# Reading the interface of a minibinder for integration host factor

Target, integration host factor: MTAATTIAPAPQHLRALARANEVRLARAELKRQVADGEISAAHVVLECPWEAASMTVSDLLTSQRRWGTTRCRKLLASIPMSENKTIGSMTERQRTALSNLLRDPTA

Starting minibinder, 91 residues: NRKELRKLLYSLMDQRDKFSKYDVIDLAAQNGYISKKNAEYIKSNLKSYIKEFKKYNEEEEEEEEEEGEEEFSEEDLYIYLFELIIYLAPQ

Folding the sequences together gives this model.
Amino acid sequence: MTAATTIAPAPQHLRALARANEVRLARAELKRQVADGEISAAHVVLECPWEAASMTVSDLLTSQRRWGTTRCRKLLASIPMSENKTIGSMTERQRTALSNLLRDPTA
Amino acid sequence: NRKELRKLLYSLMDQRDKFSKYDVIDLAAQNGYISKKNAEYIKSNLKSYIKEFKKYNEEEEEEEEEEGEEEFSEEDLYIYLFELIIYLAPQ
Repeated sequence: MTAATTIAPAPQHLRALARANEVRLARAELKRQVADGEISAAHVVLECPWEAASMTVSDLLTSQRRWGTTRCRKLLASIPMSENKTIGSMTERQRTALSNLLRDPTA
Repeated sequence: NRKELRKLLYSLMDQRDKFSKYDVIDLAAQNGYISKKNAEYIKSNLKSYIKEFKKYNEEEEEEEEEEGEEEFSEEDLYIYLFELIIYLAPQ
């Protein structure tokens, strides 16, 4: 009806809050799918779905069953890659290198 | 161009131990993705936005932020920040 009287940028932070919560929930579901083997970590690295882009590589790797921090650090050191690296900032070379190592794990 | 802005934001997140959330906002403005006025607006409200985000998600109280689940909380805060910046970027 009368929406023309409101010019405040308040809607932007509400949209951002809702979107961030969608990412958080989608990330939780993605982590569950990785843990259950429904989606491989290699697939996540290669495809970089929107909800994964802000995940650190260490967070993704340790979501896999039987992957703790020691195994994660050893793998990342062999590339090498920082534990702080986000999935969304990886170069294609980095995606290929990591996905190849993940495709052939000794689970 | 949202794709290029997103790439910048994730690269800054990689360096989150060196760049604060305020630095991220300033760099978005320096690179022309948002106006300086919008950058100052976000920065002046940032603590309030973060407090609201934590309350909305029922993650933790705002009393302490370095508990055991700290990395998930920080990543979520960065996504919230990114959406704030992206919404203000010109289409």

The site has two parts. One is a target helix whose alanines, A16 and A20, sit among H13, L17 and the arginines R15, R19, R24 and R27. Binder helices 3 and 4 lie against it. The other consists of target loops around S54 and T86, which binder helix 1 covers, with helix 4 also reaching the S54 loop.

The structures and outcomes here are all computed rather than measured, so read every effect on binding as a prediction. Each mutant is compared with its parent, the best design up to that point.

## Along the target's arginine-rich helix

The sequence containing Y87A is predicted to bind about as tightly as the parent. On binder helix 4, the tyrosine rests against target Q12 and R15, while alanine reaches only Q12. Binder E75 also loses a hydrogen bond to the backbone of target T56. The ring seems to add little, and the parent stays.

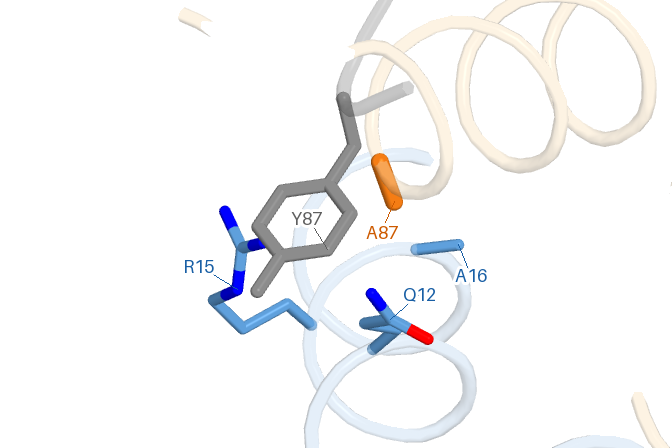
Y87A beside target Q12, R15 and A16, with the old side chain gray, the new one orange and target residues blue. Dashes in these pictures mark polar contacts in a single prediction; the text goes by what most predictions agree on, which may be fewer bonds.

Next, N57V versus the parent: the mutant is predicted to bind far tighter. This helix 3 position gives up its hydrogen bond to target R24 but stays in contact with it. Binder F53 now meets target N21, and binder E60 forms a salt bridge with R24. Valine may suit the aliphatic stem of the arginine, leaving its charged tip to an acid. N57V is carried forward.

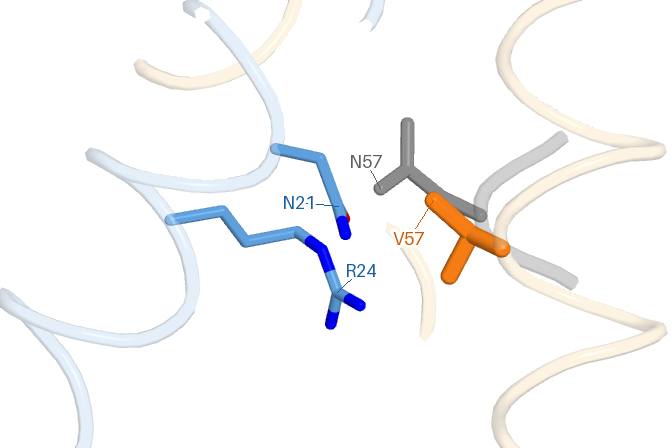
N57V with target N21 and R24.

Predicted binding by the E83F mutant trails the parent's by a wide margin. The helix 4 glutamate lies against target A16 and R19, but the mutant cannot be placed reliably, so its contacts are unknown. A bulky, uncharged ring is plausibly a poor substitute for an acid beside that arginine. E83 stays.

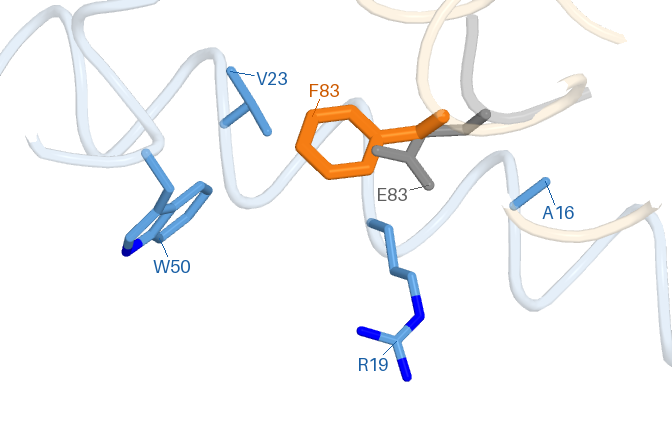
E83F with target A16, R19, V23 and W50.

After R16L/D76E/E83I, the computed affinity is far lower. In the parent, binder R16 hydrogen-bonds to target N84, D76 pairs with target R27, and E83 contacts target A16 and R19. No dependable arrangement emerges for the mutant, which is dropped. Losing E83 is a suspect given the previous result, but the changes cannot be separated.

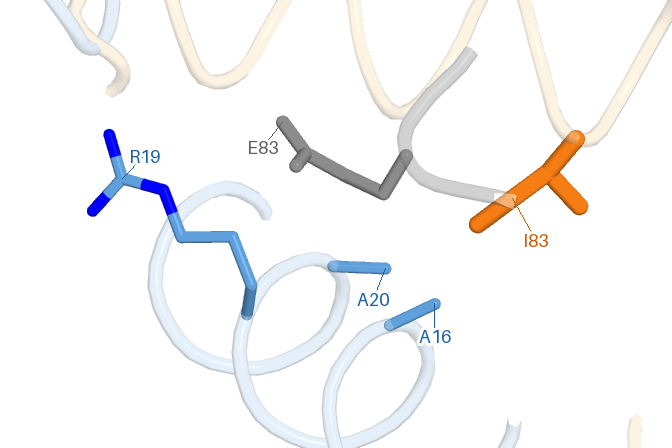
E83I, laid onto the parent's pose, with target A16, R19 and A20.

The predicted consequence of L84I is weakened binding. Leucine on helix 4 touches both H13 and A16 of the target, whereas isoleucine keeps only A16. The two are similarly hydrophobic, so shape is the likely issue: branching nearer the backbone seems to cost the reach to the histidine. L84 is retained.

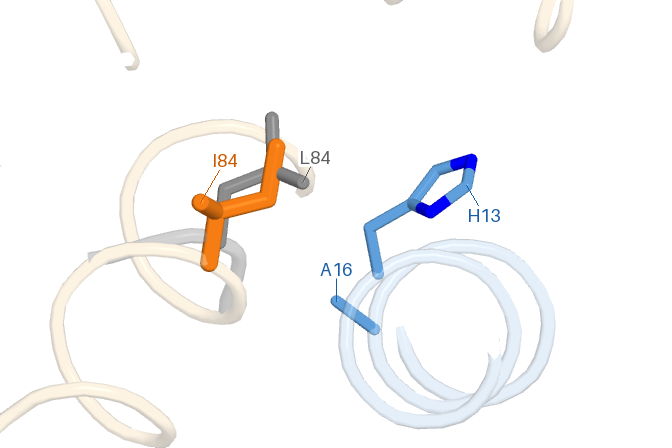
L84I with target H13 and A16.

## The target's loops and their surroundings

The sequence containing V57M/E60T/E75R is predicted to bind more loosely. Methionine at 57 contacts target A20 and N21 instead of R24, and threonine at 60 loses the salt bridge to target R24. Arginine at 75 trades a hydrogen bond to target T56 for a salt bridge with target D59, but approaches the target's positive R27.

Elsewhere, binder E70 gains salt bridges to target R27 and K31, while binder R16 lets go of target N84. The new charge pairs apparently do not cover the losses, and the set is discarded with no single change to blame.

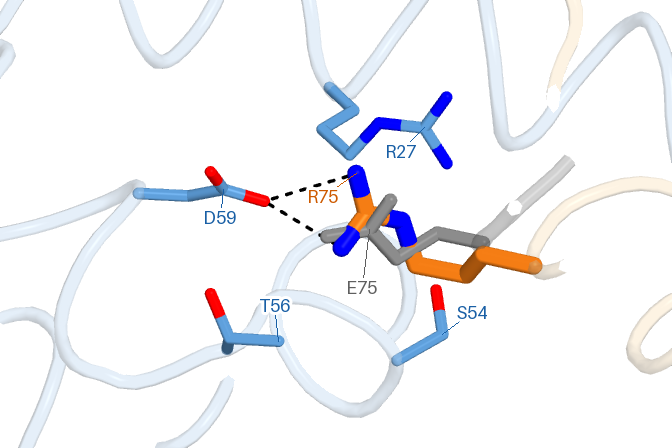
E75R with target R27, S54, T56 and D59.

Now D14Y versus the parent: the mutant binds far more weakly in the model. On helix 1, D14 forms a salt bridge with target K85 and hydrogen-bonds to target S89 and to T86, backbone included. The mutant has no trustworthy placement, but a large neutral ring is unlikely to reproduce what a compact carboxylate does in this loop. D14 stays.

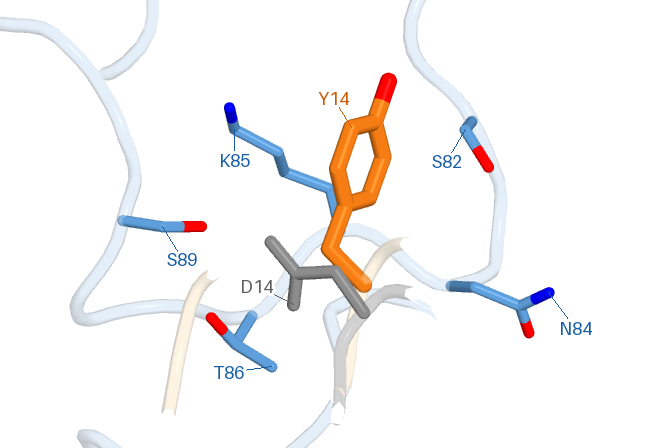
D14Y with target N84, K85, T86 and S89.

Computed binding by the E75N mutant resembles the parent's. The helix 4 glutamate hydrogen-bonds to target T56 but sits near the target's negative D59. Asparagine removes that like-charge pairing and bonds to the backbone of target S54 instead. Gain and loss may roughly cancel, and the change is not adopted.

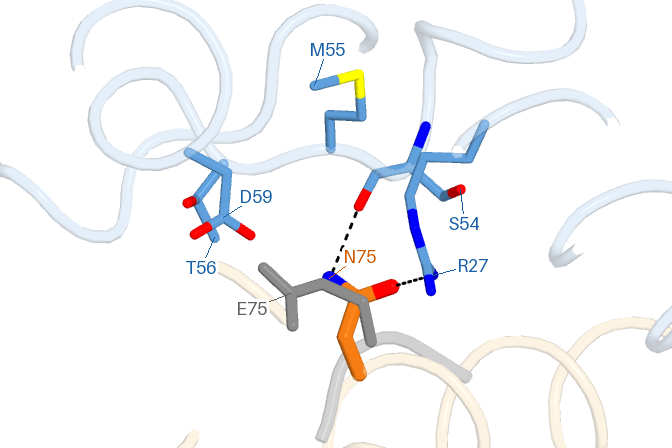
E75N with target S54, T56 and D59.

After D14Y/Y80L/L84S, the expected affinity is far lower. The changes remove the aspartate that grips the target's T86 loop, a tyrosine lying over target A16, L17 and A20, and the leucine against target H13. The modelled complex is too uncertain to show new contacts. D14Y alone is already very damaging, so this rejected mutant says little about the other changes.

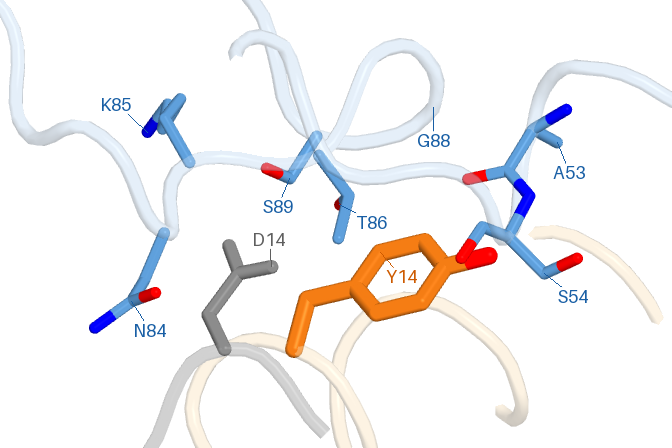
D14Y with target loop residues including S54, K85, T86 and S89.

The modelled consequence of D17R is weakened binding. Either side chain on helix 1 only grazes target N84, but the binder's neighbouring R16 loses its hydrogen bonds and packing with that residue. An added positive charge may displace R16, which would make the effect indirect. D17 is kept.

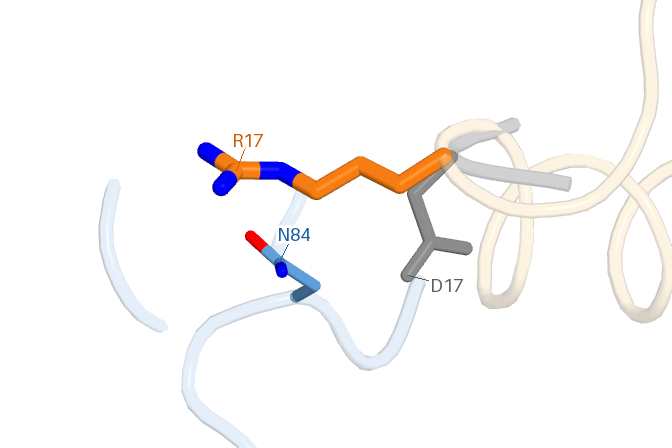
D17R with target N84.

## Binder helix 4 and its neighbours

The sequence containing G68S/Y80V/Y87E is predicted to bind far more tightly. Binder loop position 68 has no lasting target contact before or after. Valine at 80 gives up the tyrosine's hydrogen bond to the backbone of target H13 and only brushes target L17 and A20. Glutamate at 87 still lies against target Q12 and R15, and adds salt bridges to target R15 and R19.

Binder E75 and E83 gain some packing, while binder Y56 leaves target L17 and E60 loses its bridge to target R24. Charge pairing at 87 is an attractive explanation, since alanine there made little difference, but no mutant isolates it. All three changes are carried forward.

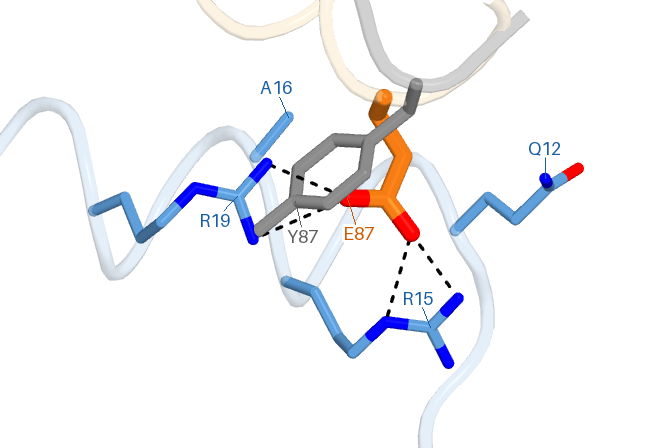
Y87E with target Q12, R15, A16 and R19.

Take S11Q/F53V/V80W versus this parent: the mutant is expected to bind more weakly. Binder position 11 skims target S89 either way. Valine at 53 keeps target L17 but loses A20 and N21, while tryptophan at 80 covers target H13, A16 and L17 and restores the backbone hydrogen bond.

Binder E70 picks up target R24 and R27, and binder R16 again loses target N84. Refilling position 80 may not repay the losses at 53 and 16, though the changes are confounded. None is kept.

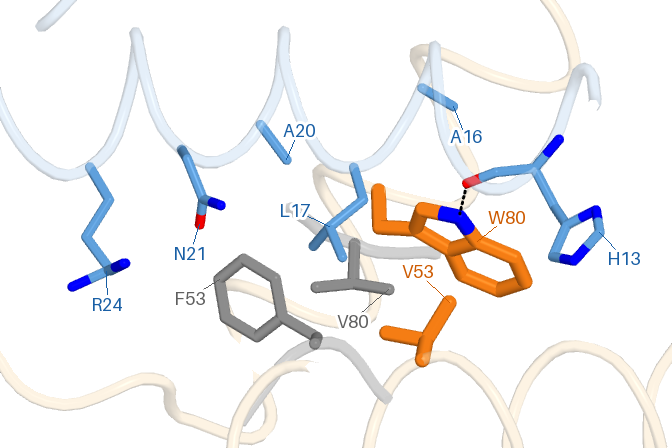
F53V and V80W with target H13, A16, L17, A20 and N21.

Predicted binding by the E75N mutant, made on the present parent, trails that parent's. Asparagine again bonds to the backbone of target S54. However, the glutamate it replaces now also bonds to the backbone of target T56 and rests against target D59. There is probably more to lose, which would explain why a previously neutral change is now costly. E75 stays.

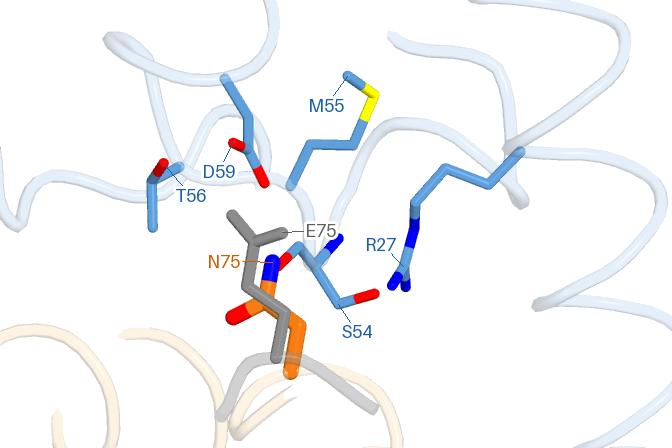
E75N with target R27, S54, M55, T56 and D59.

After E83D, the predicted affinity is far lower. Aspartate still touches target A16 and R19 and bonds to the backbone of target A20, but the salt bridge to R19 disappears. Binder E87 also loses its bridge to R19 and its contact with target Q12. The charge is unchanged, so the shorter reach is the likely problem. E83 remains.

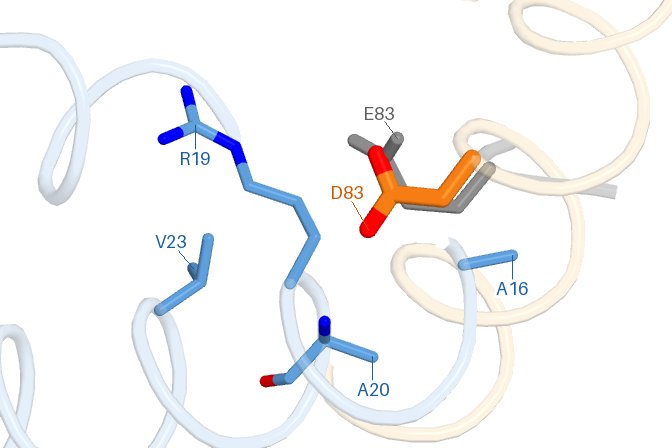
E83D with target A16, R19, A20 and V23.

The computed consequence of D76Y is roughly preserved binding. Tyrosine stays against target R24 but forfeits the salt bridge to target R27. Among other shifts, binder E61 loses its bridge to R24, while E75 gains one to target K31 and Y56 regains target L17. These may offset one another, and the parent is unchanged.

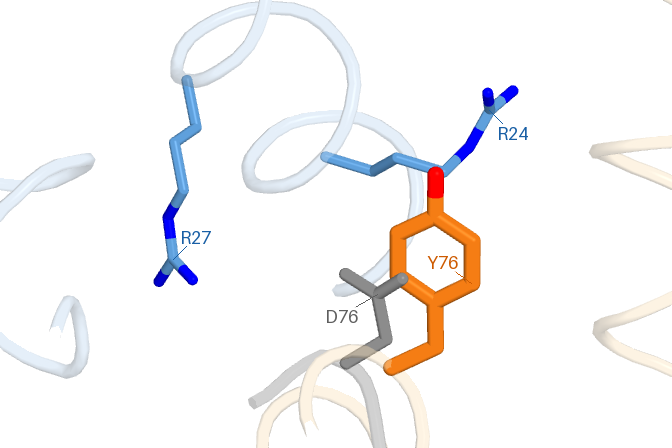
D76Y with target R24 and R27.

The sequence containing I79D is predicted to bind more tightly. Aspartate keeps the isoleucine's contacts with target A20 and V23, and adds a salt bridge to target R27 and a hydrogen bond to target S54. A position that looks hydrophobic thus seems to profit from polar partners within reach.

Binder E87 loses its bridge to target R19 but gains a backbone hydrogen bond with target Q12, and binder R6 comes close to the like-charged R19. I79D is carried forward.

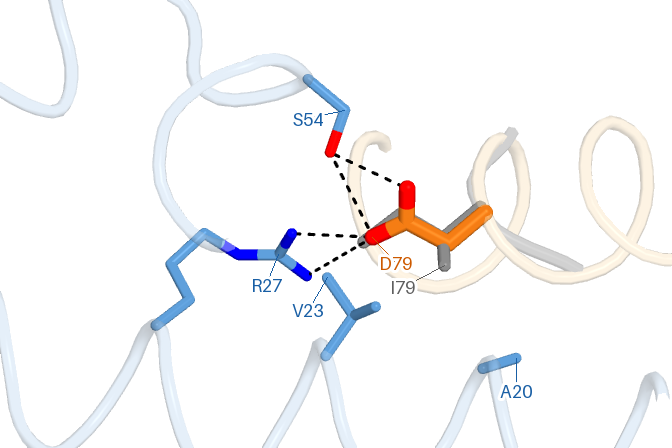
I79D with target A20, V23, R27 and S54.

So, F82A versus the parent: the mutant is predicted to bind more weakly. The phenylalanine makes only glancing contact with target S54, and alanine makes none that persists. Binder E75 also stops resting against target D59. These small differences do not readily explain the result, although the ring might support the binder's own fold. F82 stays.

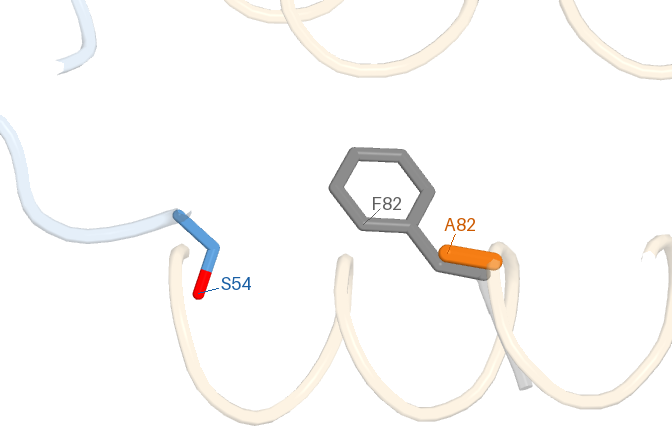
F82A with target S54.

## The whole interface

The best design carries N57V/G68S/I79D/Y80V/Y87E. It is predicted to bind far better than the start, with a confidently modelled interface.

Its sequence: NRKELRKLLYSLMDQRDKFSKYDVIDLAAQNGYISKKNAEYIKSNLKSYIKEFKKYVEEEEEEEEEESEEEFSEEDLYDVLFELIIELAPQ

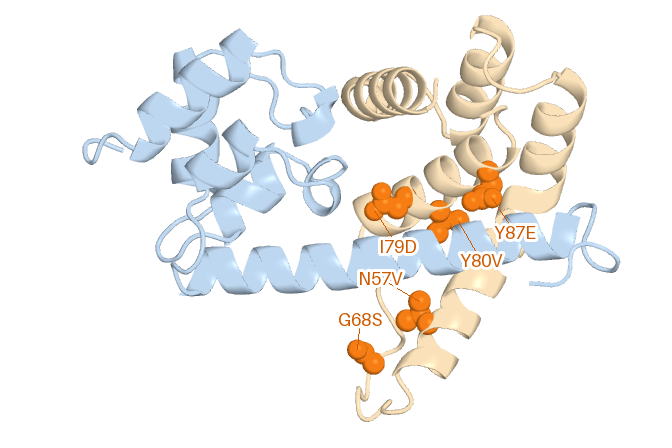
The final complex, with the target pale blue, the binder pale orange and side chains that differ from the start as orange spheres.

The predictions favor acids of suitable length facing the target's arginines: binder D79 beside target R27 and S54, E87 beside target R15, and a full-length glutamate at 83 near target R19. Along the same target helix, they favor valine at binder position 57 against R24 and leucine at 84 against H13 and A16. Binder F53 supplies further packing, although it is never tested alone. Position 80 can do without a large ring, and 76 tolerates tyrosine in the parent tested.

At the loops, the models favor binder D14 for the polar network with target K85, T86 and S89, R16 left free to reach target N84, and E75 against target T56. They argue against a bulky ring at binder position 14 or 83, arginine at 17, and trimming F82. Even conservative changes such as E83D and L84I are predicted to cost affinity, so match reach and shape as well as charge.